# A nanobody against a ferroxidase from Cafeteria roenbergensis

Our target is a ferroxidase from Cafeteria roenbergensis, possibly just one domain of the protein, and our binder is a nanobody of 115 residues.

Here is the target: MALATAEKRGAPMQFSQRFIASECAAEPVSELNEAEFHGIADDLLEDLEGRLDALDDFLDDAELTNSQGVLTASLGDKGTYVLNKQTPNRQVWWSSPVSGPKRFYWNAEEKKWMGTRDGTELVSLLRRELKQLLGSEFEL

And here is the starting nanobody: QVQLVESGGGLVQAGGSLRLSCAASGFDISTIIQYWYRQAPGKEREWVAAIVAIRGSKEYADSVKGRFTISRDNAKNTVYLQMNSLKPEDTAVYYCYVYAGKDYWGQGTQVTVSA

Predicted complex (target, then binder):
């Protein structure tokens, strides 16, 4: 409980410190119904698959699969990304060799996938991490 | 055909421990993310933990972090949830879940923690 401190501090919203006294910090949830979630999540995975096709230009041993709601991008010795739909929460699960596990929800106002804990935008994070892993700019 | 079967639930006193198992068939747990959910009486089903089978990366809901540990045995195609320092608030039916083209749920296993 995050410094939560149900007991004291905090910050994303001033009053949130007090409200967490009796509640766990709630993670954002998409307002999507199930069909909308699948459409938007599949669009994400398909878009990322298409963009990541260029990994072959950087790595001899890159492998990319997108099947049954699981996108896997293996970067050889640099590690493996896995993204998977998590329907009950309307979230996309993310596993990164750099940032570890994260969960992303669809933010309809921003029209972006945002991290549940830190508000990081998914595509921007992936771009930064690929630049770190590949040592050069990857067009994402 | 994908199937998930939970086991290991039971009655335990507060402070005790239980280990749940989720035996999977019809897919290889090493290729997907496996999740645990739970549902207490009168409440909505809530996420508890997840493991990325390829990498072994793990994440937990804040309410169980530090007390529960998810793990796997790829040879047995089974995922485990070790639950320590159990509290009455952990009383729920525990489900394993995966998404592999569609949603798959196990039948659930009851965990009851008495004060």

The site is a set of target strands carrying Val82, Asn84, Gln86, Trp93 and Ser95, bordered by loops and by helical residues such as Thr87 and Pro88. Numbering runs sequentially along each chain, without an antibody scheme.

Every structure and outcome we discuss is computed, and no affinity has been measured. We compare each mutant with the parent, meaning the best design so far.

## CDR1 and CDR3 at the edge of the strands

We begin with I32L, I33V and G101Y together. The binder's Ile32 rests on target Val70, its Ile33 lies against target Val82, Asn84 and Trp93, and its Gly101 makes a backbone hydrogen bond with target Gln68.

This mutant should bind less avidly than the parent, so we set it aside. Tyrosine keeps the backbone bond and adds contact with Gln68, but leucine only grazes Val70 and valine falls short of Val82. Thinner hydrophobic packing may be the cost, though we cannot single out one replacement.

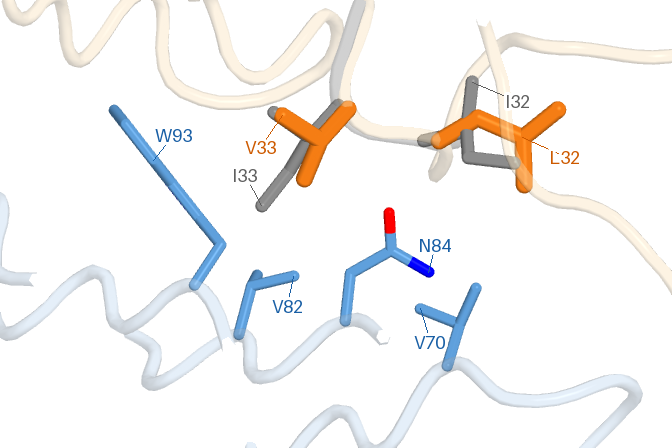
I33V and I32L near target Val70, Val82, Asn84 and Trp93, with old side chains gray, new ones orange and target residues blue. Dashes in these pictures mark polar contacts in a single prediction; the text goes by what most predictions agree on, which may be fewer bonds.

## CDR2 beside target Ser95

Now take S57D, where the binder's serine just brushes target Ser95. Compared with the parent, S57D is predicted to produce tighter binding, and we carry it forward.

The aspartate hydrogen-bonds to Ser95 and lies against target Pro101, while the binder's Glu59 loses its salt bridge to target Arg117. A carboxylate is a good partner for a hydroxyl, and it probably secures a contact that serine hardly makes.

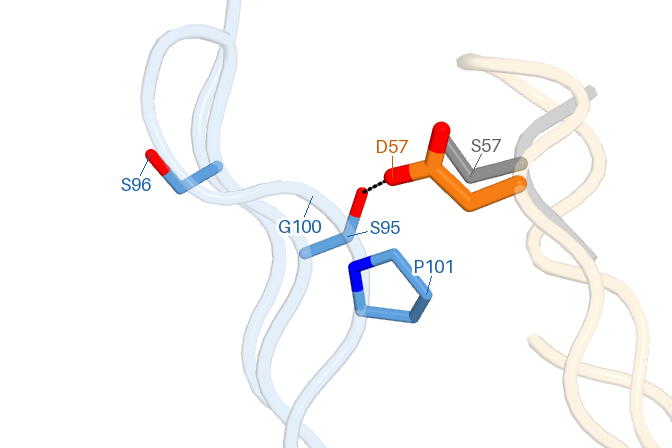
S57D with target Ser95, Ser96, Gly100 and Pro101.

Nearby is R55N. In this parent, the binder's arginine stretches along target Ser95, Ser96 and Pro97, hydrogen-bonding to Ser95 and to the Ser96 backbone. The predicted outcome for engagement of the target is an improvement, and this mutant becomes the parent.

Asparagine keeps only the bond to Ser95, so the contacts do not explain the gain. Perhaps a short, neutral side chain is cheaper to hold in place than a long, charged one.

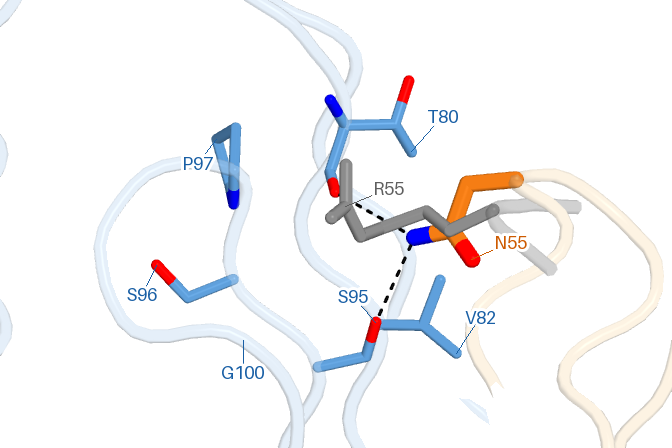
R55N with target Thr80, Ser95, Ser96 and Pro97.

K58A trims a binder lysine that only skims target Pro101. The mutant should bind just as the parent does, and we keep the lysine. Alanine skims the same proline, suggesting that the long side chain contributes little.

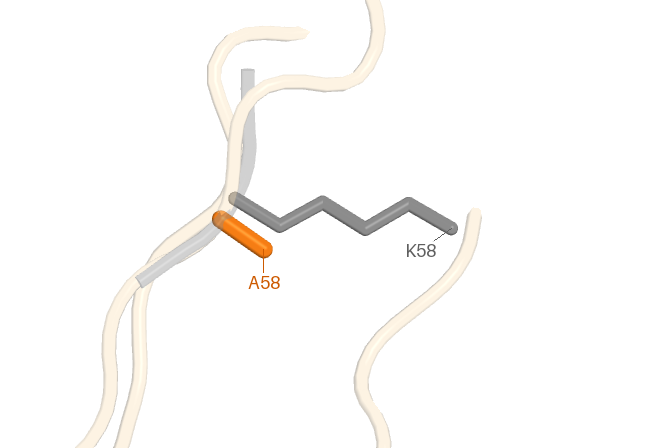
K58A, with no target residue close enough to be drawn.

K58V puts a branched side chain in place of that same lysine. It is expected to produce equivalent binding, and the parent stays. Valine is equally distant from target Pro101, which fits a position on the fringe of the site.

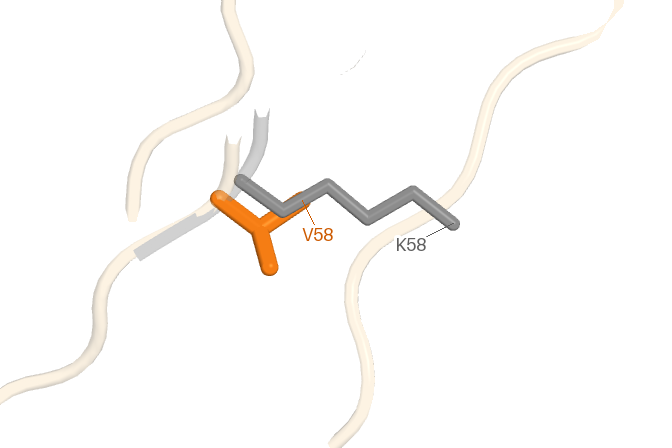
K58V, with no target residue near enough to appear.

## Across CDR2 and CDR3

Consider I54L, D57S and Y99E. The binder's Ile54 grazes target Thr80 and Val82, and its Asp57 bonds to target Ser95. Its Tyr99 touches target His38, Gly69 and Lys85, hydrogen-bonding to Lys85 and, through its backbone, to target Asn84. The predicted outcome is a large loss, and we keep none of the three.

Leucine remains peripheral, and serine gives up the Ser95 bond. Glutamate loses the Asn84 bond and bonds to target Thr87, while the binder's Tyr97 and Asp103 lose their own bonds to that threonine. Undoing S57D probably hurts, and the rearrangement around Thr87 may add to it.

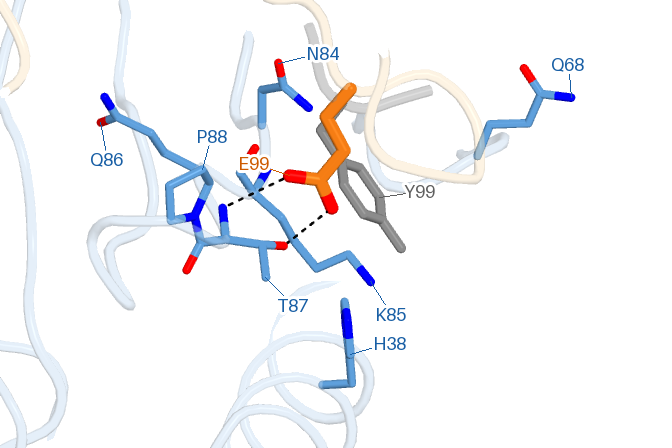
Y99E with target His38, Asn84, Lys85 and Thr87.

Next come D57Q, Y97I and A100L. The binder's Asp57 meets target Ser95 and Pro101, its Tyr97 lies on target Pro88 and bonds to the target's Thr87 backbone, and its Ala100 brushes target Gln68. This mutant should bind far less avidly than the parent, and we drop it.

Glutamine keeps the Ser95 bond and adds one to the target's Ser96 backbone, and leucine makes only glancing contact. Isoleucine has no steady contact with the target at all. Losing the tyrosine is the likeliest cause, since aromatic rings sit well against proline, but it is not tested alone.

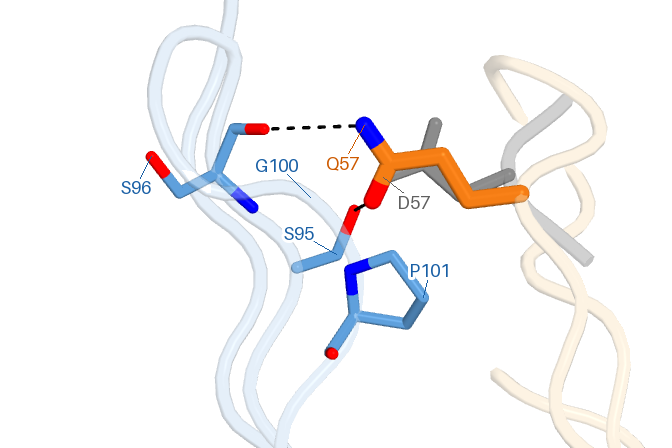
D57Q with target Ser95, Ser96, Gly100 and Pro101.

Another combination is I54L, E59L and G101N. The binder's Ile54 is loosely beside target Thr80 and Val82, its Glu59 lies against target Trp93 and Pro101, and its Gly101 bonds to the target's Gln68 backbone. Together these are predicted to produce much looser binding, so the parent stands.

Yet contacts grow: Leu54 settles on Thr80, Leu59 also reaches target Arg103, and Asn101 keeps the backbone bond while leaning on Gln68. The cost may lie in removing an acid near an arginine, or in replacing a glycine whose flexibility the loop needs.

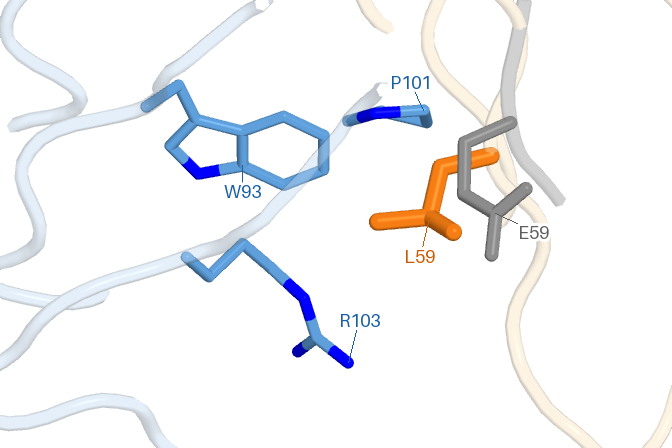
E59L with target Trp93, Pro101 and Arg103.

## Around target Asn84 and Trp93

Y35F removes a hydroxyl from a binder tyrosine that hydrogen-bonds to target Asn84 and rests on target Gln86 and Trp93. The predicted outcome is no change, and we keep tyrosine.

Phenylalanine preserves the packing without the bond, and the backbone of the binder's Ile33 now bonds to Asn84. That may be why the hydroxyl is dispensable.

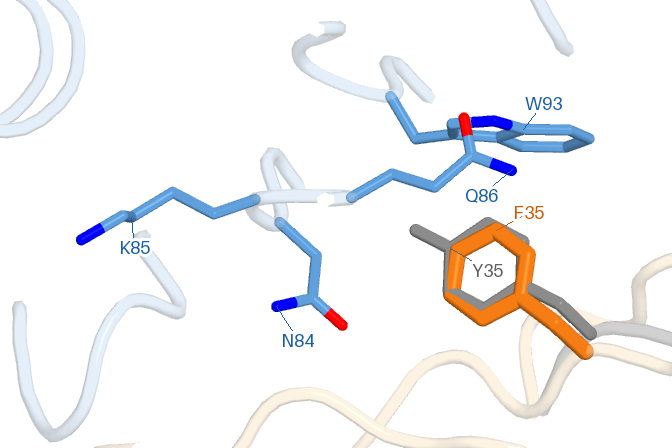
Y35F with target Asn84, Gln86 and Trp93.

V52Y enlarges a binder valine that sits against target Val82, Trp93 and Ser95. The mutant should bind about as avidly as the parent, which we retain.

The ring leaves Val82 and spreads over target Trp93, Trp94, Ser95 and Pro101. Meanwhile the binder's Ile33 loses Val82 and its Tyr35 loses the Asn84 bond, although other neighbours gain contacts. The gains and losses seem to cancel.

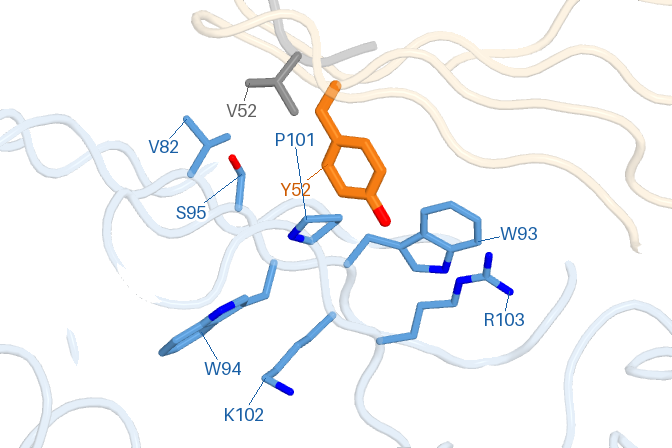
V52Y with target Val82, Trp93, Trp94, Ser95 and Pro101.

Y99N shrinks the binder tyrosine that touches target His38, Gly69 and Lys85. Compared with the parent, it is predicted to produce equivalent binding, and we do not adopt it.

Asparagine gives up His38, Gly69 and the hydrogen bond to Lys85, but keeps the backbone bond to target Asn84 and adds a bond to target Thr87. Unlike the earlier glutamate mutant, this one leaves the binder's other Thr87 bonds intact. Those bonds and the backbone pairing may matter more than the ring.

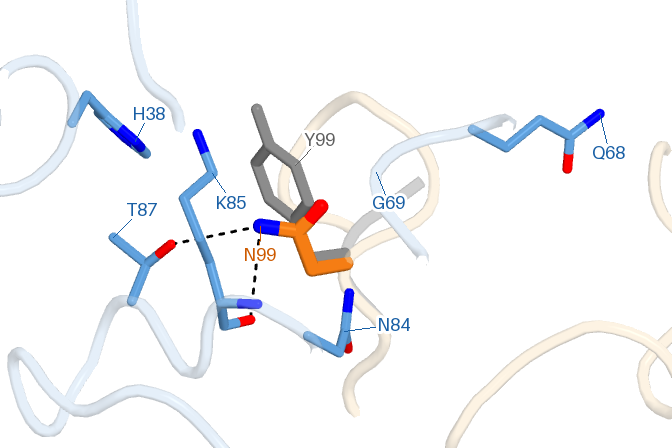
Y99N with target His38, Gly69, Asn84, Lys85 and Thr87.

Now combine Y35K, E59D and G101I. The binder's Tyr35 bonds to target Asn84, its Glu59 lies on target Trp93 and Pro101, and its Gly101 pairs with the target's Gln68 backbone. The predicted outcome is a large loss, and the parent is unchanged.

Aspartate gains a salt bridge to target Arg103, and isoleucine keeps the Gln68 bond. But lysine makes no bond to Asn84, and the binder's Tyr99 loses its backbone bond there too. A partly buried charge at position 35 or a strained CDR3 could each be responsible.

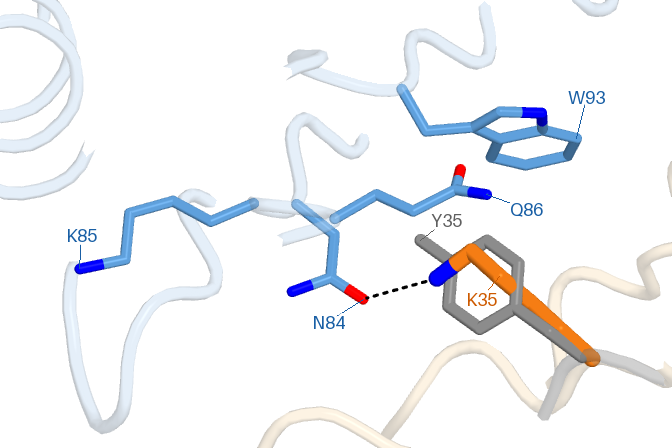
Y35K with target Asn84, Lys85, Gln86 and Trp93.

## The rim of the interface

I54V shortens the binder isoleucine that grazes target Thr80 and Val82. This mutant should bind just as the parent does, so isoleucine stays. Valine sits more firmly on Thr80, but that small contact apparently adds little.

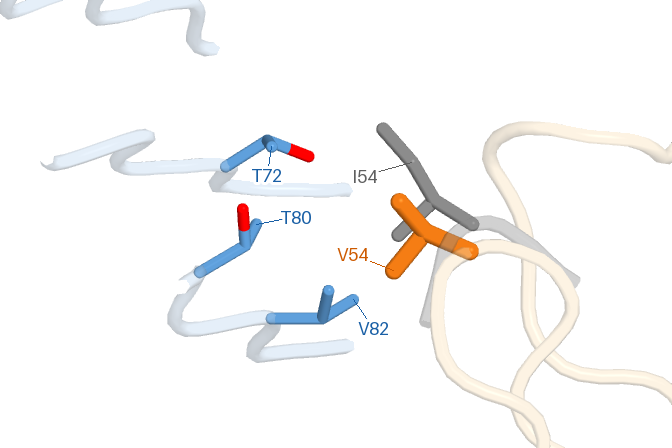
I54V with target Thr72, Thr80 and Val82.

Then we have T31R, I33V and K58L. The binder's Thr31 has no lasting target contact, its Ile33 meets target Val82, Asn84 and Trp93, and its Lys58 skims target Pro101. The three are predicted to produce tighter binding, and all pass into the new parent.

Arginine just reaches target Val70, valine keeps Asn84 and Trp93 but loses Val82, and leucine stays on the fringe. These contacts offer no clear explanation, and no single replacement can take the credit. I33V also appears in our first mutant, so its companions seem to matter.

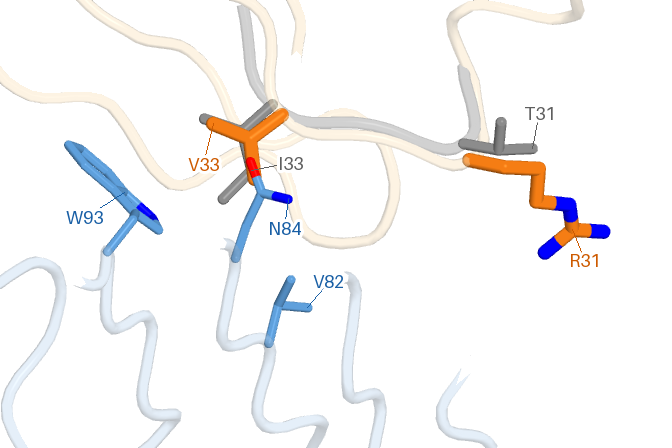
I33V and T31R, shown with target Val82, Asn84 and Trp93.

K102R exchanges a binder lysine that makes no steady contact with the target. The predicted outcome is no change, and we keep lysine. Arginine finds no partner either and carries the same charge, so the target probably sees little difference.

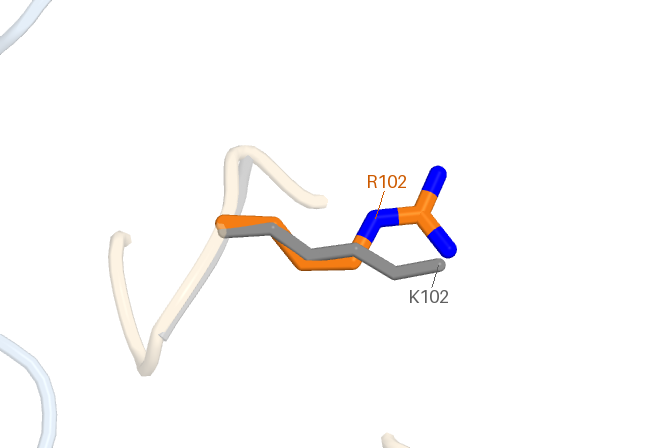
K102R, with no target residue close enough to be shown.

## On either side of target Trp93

Y35T removes the binder ring that rests on target Gln86 and Trp93, along with its bond to target Asn84. The mutant should bind about as well as the parent, and tyrosine stays.

Threonine still touches Trp93 and hydrogen-bonds to Gln86. The binder's Val52 and Glu59 leave Trp93, but its Trp47 regains that contact and Glu59 forms a salt bridge with target Arg103. The neighbours appear to compensate for the smaller residue.

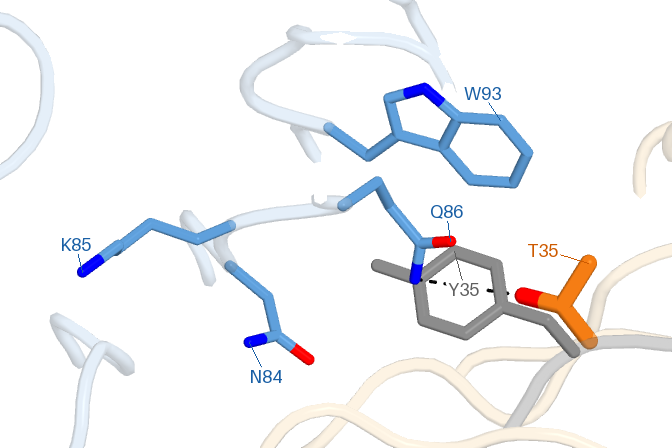
Y35T with target Asn84, Gln86 and Trp93.

E59P replaces the binder glutamate lying against target Trp93 and Pro101. It is predicted to produce looser binding than the parent, so we keep glutamate.

Proline touches the same residues, but the binder's Val33 and Val52 lose Trp93 and its Asp57 no longer rests on target Ser95, despite some new contacts nearby. Proline restricts the backbone and lacks an amide hydrogen, so it may distort this stretch of CDR2. It also removes a negative charge near target arginines.

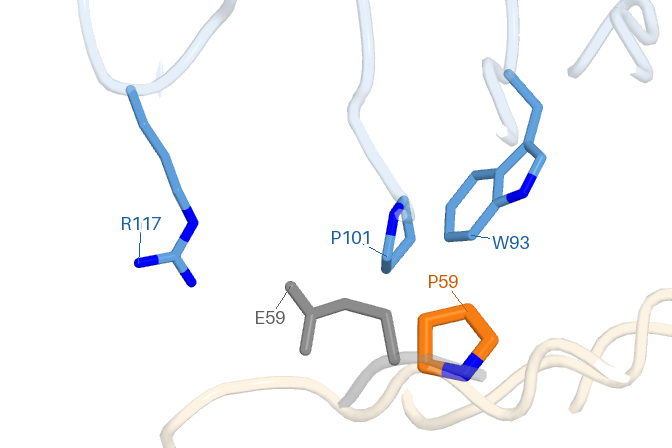
E59P with target Trp93, Pro101 and Arg117.

## What this target wants

The best design carries T31R, I33V, R55N, S57D and K58L. It is predicted to bind far better than the starting nanobody, with a confidently modelled interface.

Its sequence is: QVQLVESGGGLVQAGGSLRLSCAASGFDISRIVQYWYRQAPGKEREWVAAIVAINGDLEYADSVKGRFTISRDNAKNTVYLQMNSLKPEDTAVYYCYVYAGKDYWGQGTQVTVSA

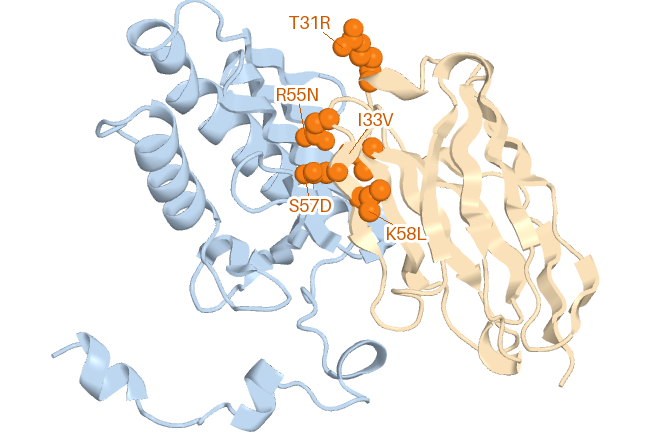
The whole final complex, with the target pale blue, the binder pale orange and side chains that differ from the start as orange spheres.

The predictions favor covering target Trp93, here with the binder's Val33, Tyr35, Ala50, Val52 and Glu59. Position 35 tolerates phenylalanine or threonine, and position 52 tolerates tyrosine, without predicted gain.

The clearest gains come from short polar side chains in CDR2. Binder Asp57 bonds to target Ser95, and binder Asn55, in the final model, bonds to the backbone of target Thr80.

Around target Gln86 through Asn89, the favored designs keep the binder's Tyr37, Tyr97, Asp103 and Trp105, which supply hydrogen bonds and aromatic cover for Pro88, though none is tested alone. They also keep backbone bonds from binder position 99, tyrosine or asparagine, to target Asn84, and from binder Gly101 to target Gln68. Single replacements at binder positions 54, 58 and 102 make little difference.

The predictions argue against proline at binder position 59. With less certainty, because these come only in combinations, they discourage Lys35, Glu99, leucine or aspartate at 59, and replacing Tyr97 or Gly101. For this target, they favor preserving the backbone pairing and placing short polar groups well over simply adding contacts.